The binder covers a surface of strands, loops and a short helical stretch on a DUF424 domain-containing protein from unclassified Candidatus Micrarchaeota. Every structure here is modelled, so each effect on binding is a prediction rather than a measurement.

Target sequence: MFCRVHERFEADGSVTRVAAVCDAKLLGKKFESGGRVLDLKVHRSFYEGKRASAKEVLELLGGCKSANLVGEKAVACGKKAFGRAPSYKIKGVPVLLVFKA

Starting nanobody (VHH): QVQLQESGGGLVQPGGSLRLSCAASGFTFSAYTMSWVRQAPGEGREWVSYITGFGVITYYADSVKGRFTIARDNVKNTLYLLMDSLKSDDTAVYYCARIKGRYYTPDFDEGNYVWGQGTQVTVSS

This is the structural model for those sequences.
Amino acid sequence: MFCRVHERFEADGSVTRVAAVCDAKLLGKKFESGGRVLDLKVHRSFYEGKRASAKEVLELLGGCKSANLVGEKAVACGKKAFGRAPSYKIKGVPVLLVFKA
Amino acid sequence: QVQLQESGGGLVQPGGSLRLSCAASGFTFSAYTMSWVRQAPGEGREWVSYITGFGVITYYADSVKGRFTIARDNVKNTLYLLMDSLKSDDTAVYYCARIKGRYYTPDFDEGNYVWGQGTQVTVSS
Repeated sequence: MFCRVHERFEADGSVTRVAAVCDAKLLGKKFESGGRVLDLKVHRSFYEGKRASAKEVLELLGGCKSANLVGEKAVACGKKAFGRAPSYKIKGVPVLLVFKA
Repeated sequence: QVQLQESGGGLVQPGGSLRLSCAASGFTFSAYTMSWVRQAPGEGREWVSYITGFGVITYYADSVKGRFTIARDNVKNTLYLLMDSLKSDDTAVYYCARIKGRYYTPDFDEGNYVWGQGTQVTVSS
């Protein structure tokens, strides 16, 4: 998997850590289904930071309130870290977008 | 308080183009999926397009696919709809909408959204 952490500046002056995690095989691809488009070609840099194992991803997610997870391995990690947050699929690719707070 | 202000509507000939803008304030813009929704006279509301907080996922209704482009600028807290190849059937009030509490998958229930005031788009020869 590839992962990257982004910082989001909240209106109250606080900073939220946002994890972006993607299965490595999906980067640079585009998926379309039912009017929905998942574009990992245009958004490659949002996810492509460091290569990480599932164990490393789980550790990273423990420090984040928000996550953007794409792919079976990434979403499985997200479900472990954030519980029963709902996920969905675009052309068979699972996606989990979560914000705790 | 959440504020959504649309602009950029107007009168245009068939085949023309328009760019709608929605200025957002009072919330963390990048945390929310944002939508463009239109309502033609005497009709219900139609979800035209949506874009997730960081833009990775977009949606287009079949009626606008290939002609309309949704975009967002998280630095300027602004949502856009670029409309090309406009048809008379595109005549409607266009609303900017934010989902109230779900970031995952927008549903198409009006009660789950915060609404702007709307901007009129008229496509007439």

Numbering is sequential along each chain, with no antibody scheme. Of the binding loops, CDR2 initially makes most of the contacts, pairing its backbone with target Val37 and Asp39. CDR1 reaches target Arg8 and Glu10, and CDR3 meets target Leu97. Each variant edits the best binder so far, called the baseline.

Problem 1. What follows from Thr52→Ser in CDR2 and Tyr104→Phe in CDR3?

Solution. Predicted affinity is higher, and this becomes the baseline. The smaller Ser52 only grazes target Leu97. Phe104 keeps tyrosine's packing there and adds a backbone hydrogen bond to it, plus contact with target Tyr88. Binder Arg102 also pairs backbones with target Phe99. Losing the ring's hydroxyl may suit this hydrophobic patch, though neither edit is tested alone.

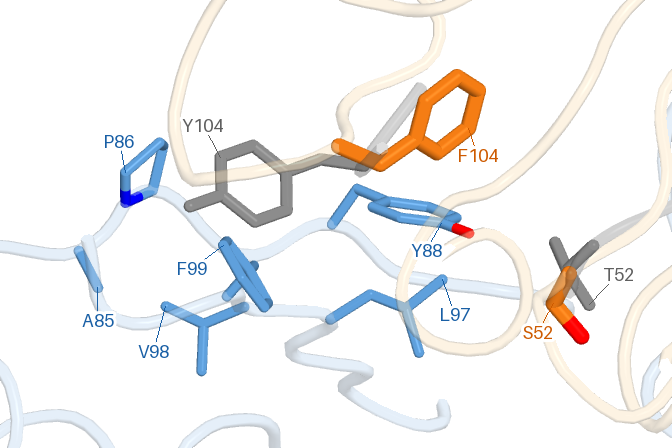
Tyr104→Phe and Thr52→Ser near target Tyr88, Leu97 and Phe99, with old side chains gray, new ones orange and target residues blue. The close-ups each come from a single predicted structure, whose polar contacts are dashed; only those that persist from model to model count as bonds in the text.

Problem 2. How does Thr28→Gln in CDR1 fare with Ser52→Thr and Val56→Ser in CDR2?

Solution. The variant ranks higher, and all three edits carry forward. Gln28 trades target Phe99 for packing and a hydrogen bond with target Thr16, while Thr52 again rests on target Leu97. Ser56 gives up valine's contact with target Phe46 but hydrogen-bonds to target Tyr47 and Asn68. A small hydroxyl plausibly suits these polar groups, although the credit is shared.

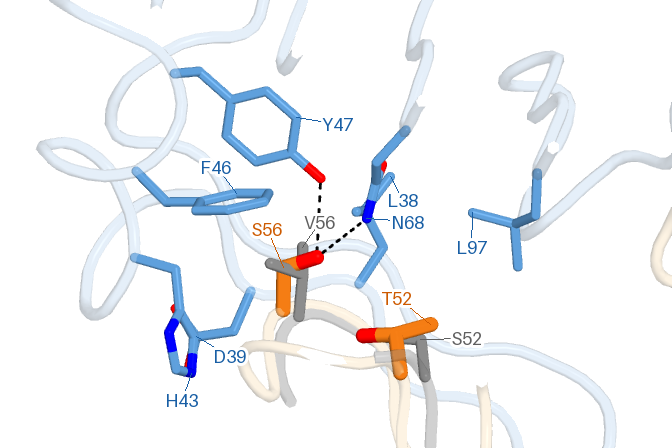
Val56→Ser and Ser52→Thr beside target Tyr47, Asn68 and Leu97.

Problem 3. What do Ser56→Asp and, in CDR3, Arg102→Lys do?

Solution. Predicted affinity is far lower. Asp56 keeps the hydrogen bond to target Tyr47 but loses that to Asn68. Lys102 retains backbone pairing with target Phe99 but leaves neighbouring Ala101. Partly burying a charge among aromatic rings may contribute to the drop.

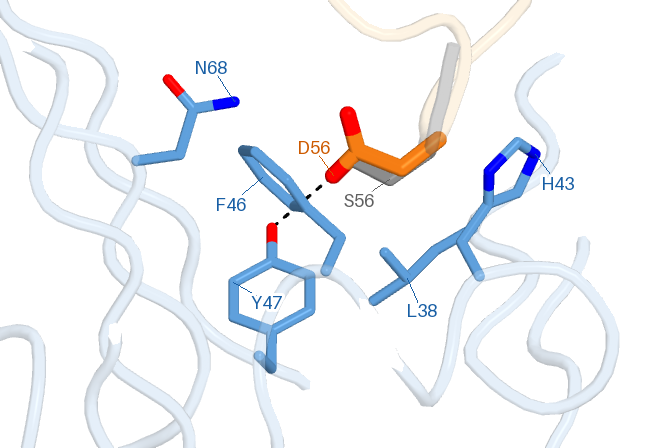
Ser56→Asp among target His43, Phe46, Tyr47 and Asn68.

Problem 4. What happens with Ser56→Tyr and, in CDR3, Pro106→Tyr?

Solution. This variant ranks far lower and cannot be placed reliably on the target. In the baseline, Ser56 nestles against target His43 and Tyr47, and Pro106 against target Tyr88. A ring may be too bulky for serine's niche.

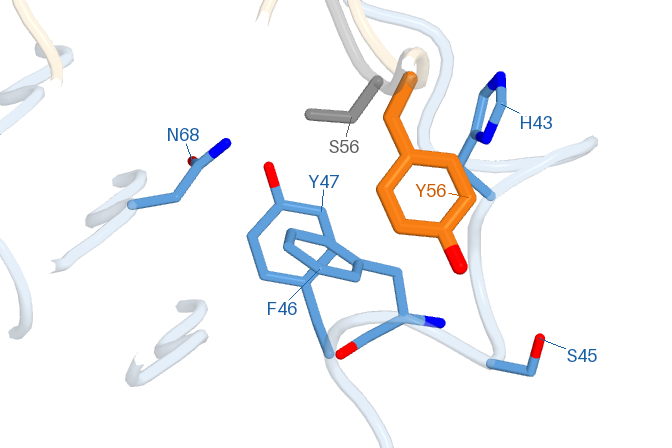
Ser56→Tyr, laid onto the baseline's pose, near target His43, Phe46 and Tyr47.

Problem 5. How do Ser56→Gly and Phe104→Leu compare with the baseline?

Solution. The modelled interface deteriorates sharply, leaving no dependable pose. Glycine cannot supply serine's side-chain bonds to target Tyr47 and Asn68, and leucine lacks the flat ring that lies against target Tyr88, Leu97 and Phe99. Either loss could matter.

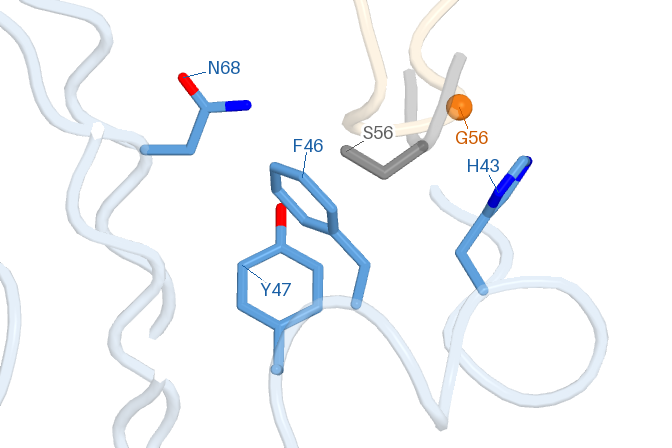
Ser56→Gly beside target His43, Tyr47 and Asn68.

Problem 6. What comes of pairing Ser56→Tyr with the adjacent Ile57→Phe?

Solution. Predicted affinity is much lower, and the binding geometry is uncertain. Binder Ile57 ordinarily fits among target Leu38, Ile90 and Val95. Phenylalanine is also hydrophobic, but two new rings may crowd CDR2 away from its backbone partners.

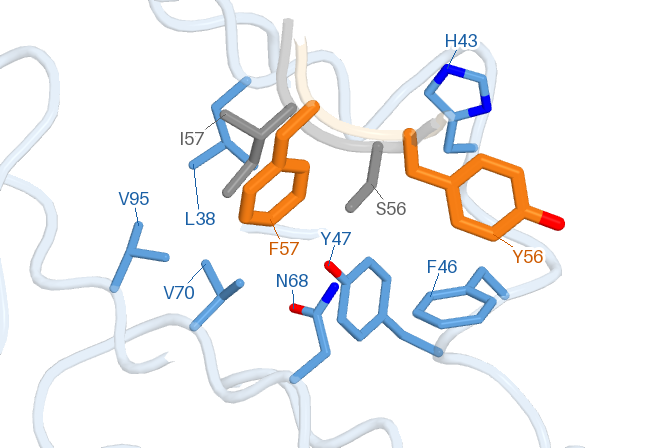
Ile57→Phe and Ser56→Tyr near target Leu38, Tyr47 and Val95.

Problem 7. What about an edit in each loop: Ala31→Tyr, Tyr59→Ser and Phe104→Asp?

Solution. The combination ranks far lower, with no trustworthy model of the complex. Baseline Ala31 only brushes the target around Val18 and Ser66, while Tyr59 lies along target Gly35 and Arg36. Placing a carboxylate by target Leu97 and Phe99 seems costly, but the other edits could also be responsible.

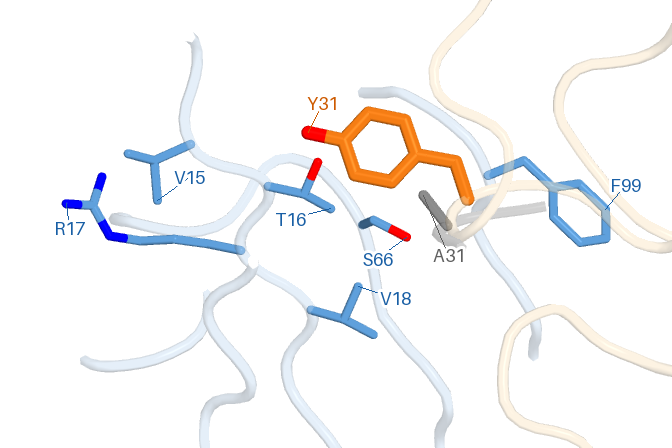
Ala31→Tyr near target Thr16, Val18, Ser66 and Phe99.

Problem 8. Where do Thr52→Leu and Thr58→Val, both in CDR2, rank?

Solution. They rank far lower, and no reliable pose emerges. Baseline Thr52 touches target Leu97, and Thr58 pairs backbones with target Val37. Valine could in principle keep that bond, so crowding by leucine is one possible, untested explanation.

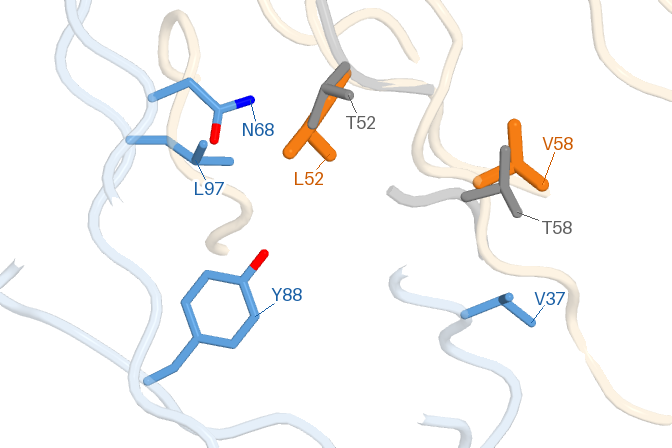
Thr58→Val and Thr52→Leu, laid onto the baseline's pose, near target Val37, Asn68 and Leu97.

Problem 9. What is the effect of Gln28→Ser with Ser56→Ile?

Solution. Predicted affinity is far lower. Ser28 swaps target Thr16 for a hydrogen bond to Glu10 and contact with Phe99. Ile56 adds packing against target Phe46 but loses the bonds to target Tyr47 and Asn68, and even the backbone bond to Asp39. Extra hydrophobic contact apparently cannot replace that network.

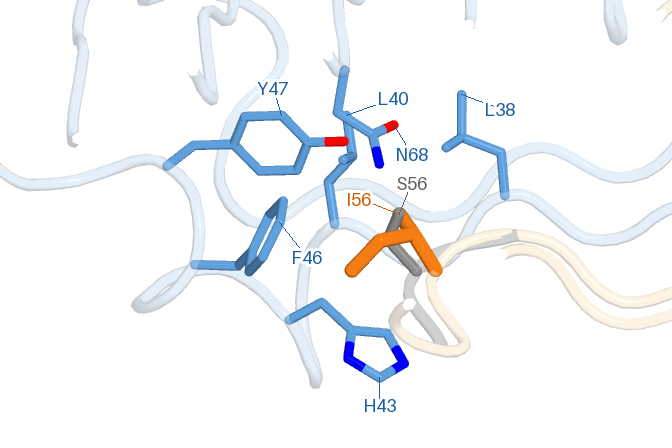
Ser56→Ile among target His43, Phe46, Tyr47 and Asn68.

Problem 10. How do Thr33→Val in CDR1 and Thr105→Pro in CDR3 fare?

Solution. The ranking is about the same, so the baseline stays. Val33, similar in shape to threonine, still meets target Phe99. Position 105 loses touch with target Pro86, and binder Phe104 with target Tyr88, suggesting that these contacts are dispensable here.

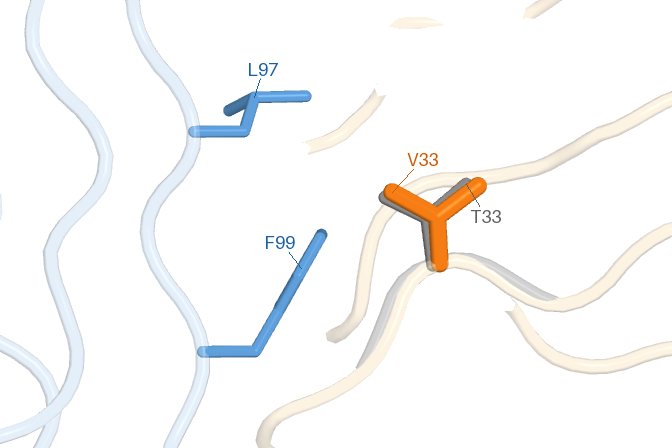
Thr33→Val beside target Leu97 and Phe99.

Problem 11. What results from Ser56→Val plus Ile99→His in CDR3?

Solution. The modelled interface deteriorates. Val56 preserves backbone pairing with target Asp39 but has no hydroxyl for target Tyr47 and Asn68. The more polar binder His99 loses isoleucine's contact with target Phe99. Both losses may count.

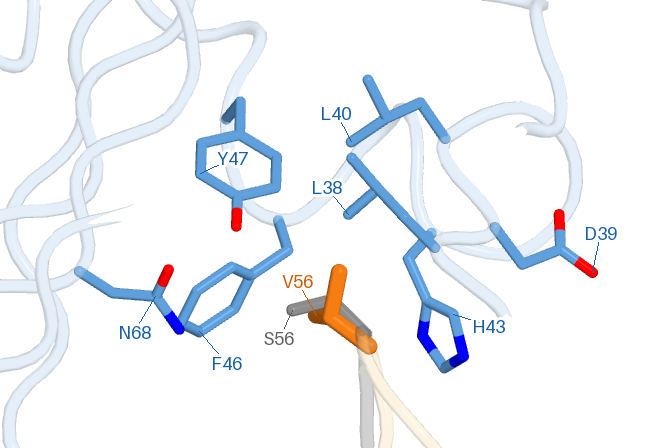
Ser56→Val near target Asp39, Tyr47 and Asn68.

Problem 12. What happens when Thr52→Ser accompanies Pro106→Trp?

Solution. The modelled interface improves, giving a new baseline. Trp106 keeps proline's backbone bond to target Arg36 and contact with Tyr88, extends onto target Val95 and Leu97, and hydrogen-bonds to the backbone of target Pro86. Ser52 eases off target Leu97, and binder Ala31 gains a backbone bond to target Ser66. The indole's broad face and NH donor probably help, although Ser52 may contribute by making room.

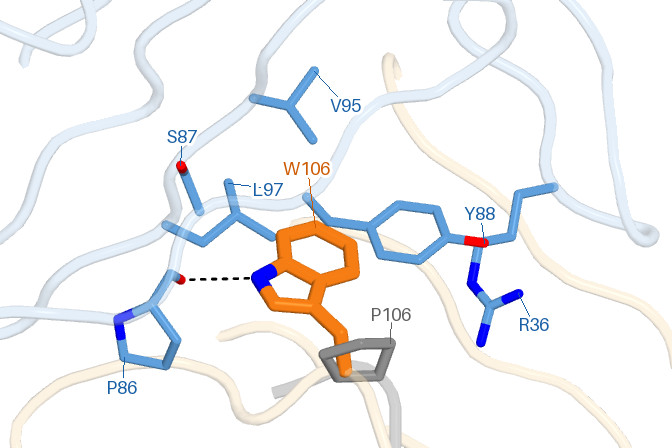
Pro106→Trp among target Arg36, Pro86, Tyr88, Val95 and Leu97.

Problem 13. How does the design respond to Phe54→Arg in CDR2 and Arg102→Gln?

Solution. It ranks far lower, without a credible pose. Baseline Phe54 sits against target His6, Val18 and Phe46, a largely nonpolar patch that probably accommodates a charge poorly. Binder Arg102 holds target Phe99 through its backbone, which glutamine could also do, but that edit cannot be cleared.

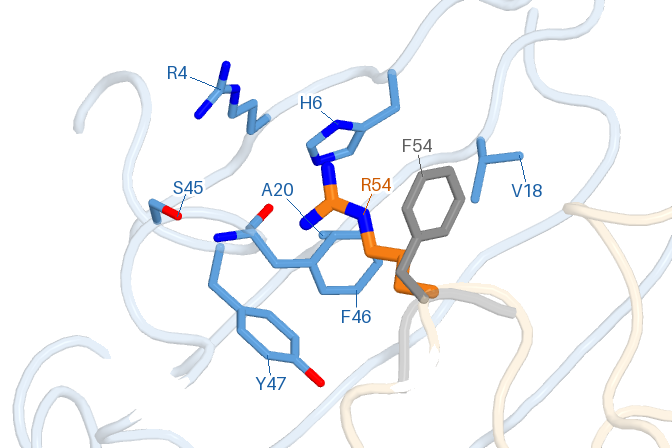
Phe54→Arg, laid onto the baseline's pose, near target His6, Val18 and Phe46.

Problem 14. What do Gly55→His, Tyr59→Arg and Phe104→Leu do together?

Solution. Predicted affinity is much lower, and the binder's placement is unresolved. Gly55 in CDR2 bonds through its backbone to target His43, where a side chain may not fit. Arg59 would replace a ring beside target Arg36 with a like charge, and Leu104 removes the aromatic partner of target Leu97 and Phe99. Their effects cannot be separated.

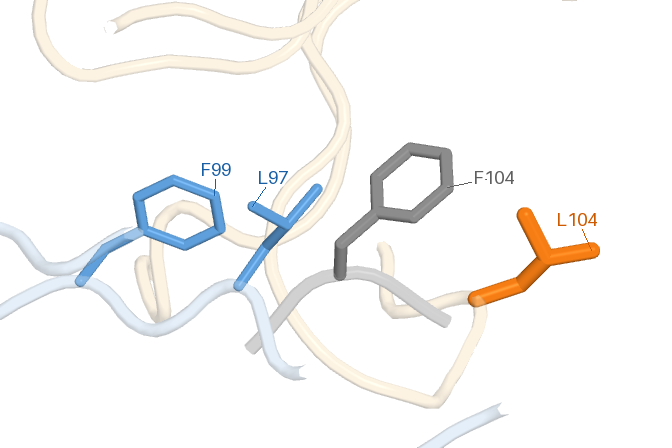
Phe104→Leu, laid onto the baseline's pose, beside target Leu97 and Phe99.

Problem 15. What follows from Ser30→Ile and Tyr32→Asn in CDR1, with Ile57→Leu?

Solution. Predicted affinity is essentially unchanged, and the edits are not kept. Ile30 settles against target Arg8 and Thr16, where serine makes little contact. Asn32 keeps target Phe99 but loses target Lys65, while Leu57 keeps target Leu38 but loses Val95 and Leu97. Gains and losses may cancel.

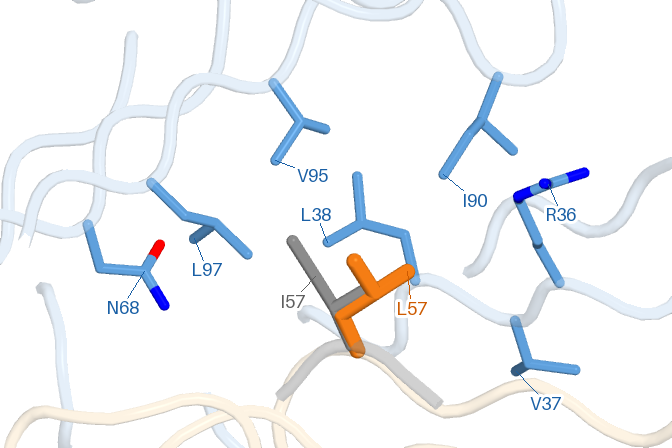
Ile57→Leu near target Leu38, Val95 and Leu97.

Problem 16. Where does Thr33→Leu with Tyr59→Ser rank?

Solution. It ranks lower. Leu33 makes fuller contact with target Phe99, but Ser59 loses target Gly35 while still touching Arg36. Hydrogen bonds from binder Tyr50 and Trp106 to target Arg36 disappear, as does the salt bridge from binder Lys65 to target Glu32. The ring of Tyr59 may help organize this region.

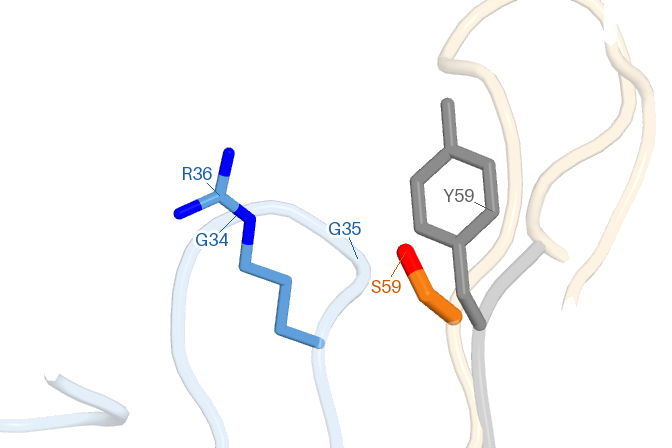
Tyr59→Ser beside target Gly34, Gly35 and Arg36.

Problem 17. What is the outcome of Gly55→Tyr and Arg102→Trp?

Solution. The modelled interface deteriorates greatly, with no convincing arrangement of the chains. Both original residues bond through their backbones, to target His43 and Phe99 respectively. Bulky rings may obstruct such close approaches, and CDR2 may need glycine's flexibility.

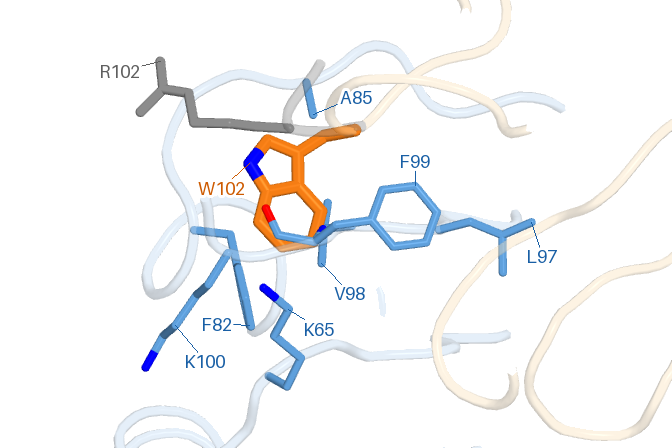
Arg102→Trp, laid onto the baseline's pose, near target Phe82, Phe99 and Lys100.

Problem 18. How do Gln28→Ser, Ser56→Ile and, in CDR3, Gly101→Asn fare?

Solution. The variant ranks far lower, and its pose shifts. Ser28 leaves target Thr16 to bond with Glu10 and the Ala11 backbone, while Ile56 again forfeits the bonds to target Asp39, Tyr47 and Asn68. Asn101 finds no lasting partner where glycine grazes target Phe99. Binder Arg102 also approaches target Arg8, possibly adding repulsion.

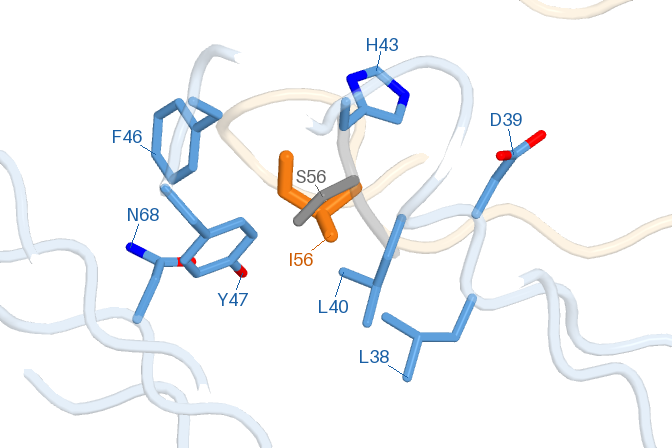
Ser56→Ile near target Asp39, His43, Tyr47 and Asn68.

The best design overall is variant 12, which ranks far higher than the start and has a confidently predicted interface. It carries Thr28→Gln, Thr52→Ser, Val56→Ser, Tyr104→Phe and Pro106→Trp.

Final sequence: QVQLQESGGGLVQPGGSLRLSCAASGFQFSAYTMSWVRQAPGEGREWVSYISGFGSITYYADSVKGRFTIARDNVKNTLYLLMDSLKSDDTAVYYCARIKGRYFTWDFDEGNYVWGQGTQVTVSS

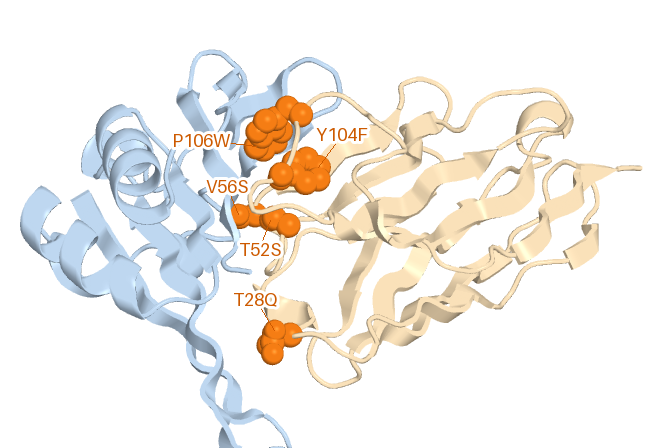
The whole final complex, with the target pale blue, the binder pale orange and side chains that differ from the start as orange spheres.

The predictions favor a binder that pairs backbones with two stretches of this target: binder positions 56, 58 and 60 with target Asp39, Val37 and Gly35, and binder 102 and 104 with target Phe99 and Leu97. In CDR2 they favor a small hydroxyl at 56 for target Tyr47 and Asn68, glycine at 55, an aliphatic side chain at 57 for target Leu38, and aromatic rings at 54 and 59. In CDR3 they favor Phe104 and Trp106 over the hydrophobic patch formed by target Tyr88, Val95, Leu97 and Phe99.

Binder positions 30, 32, 33 and 105 appear more tolerant. The models argue against replacing Ser56, adding bulk at 52, 55 or 57, and exchanging the rings at 54, 59 or 104 for smaller or charged side chains. Because every variant combines edits, these preferences for single positions remain inferences.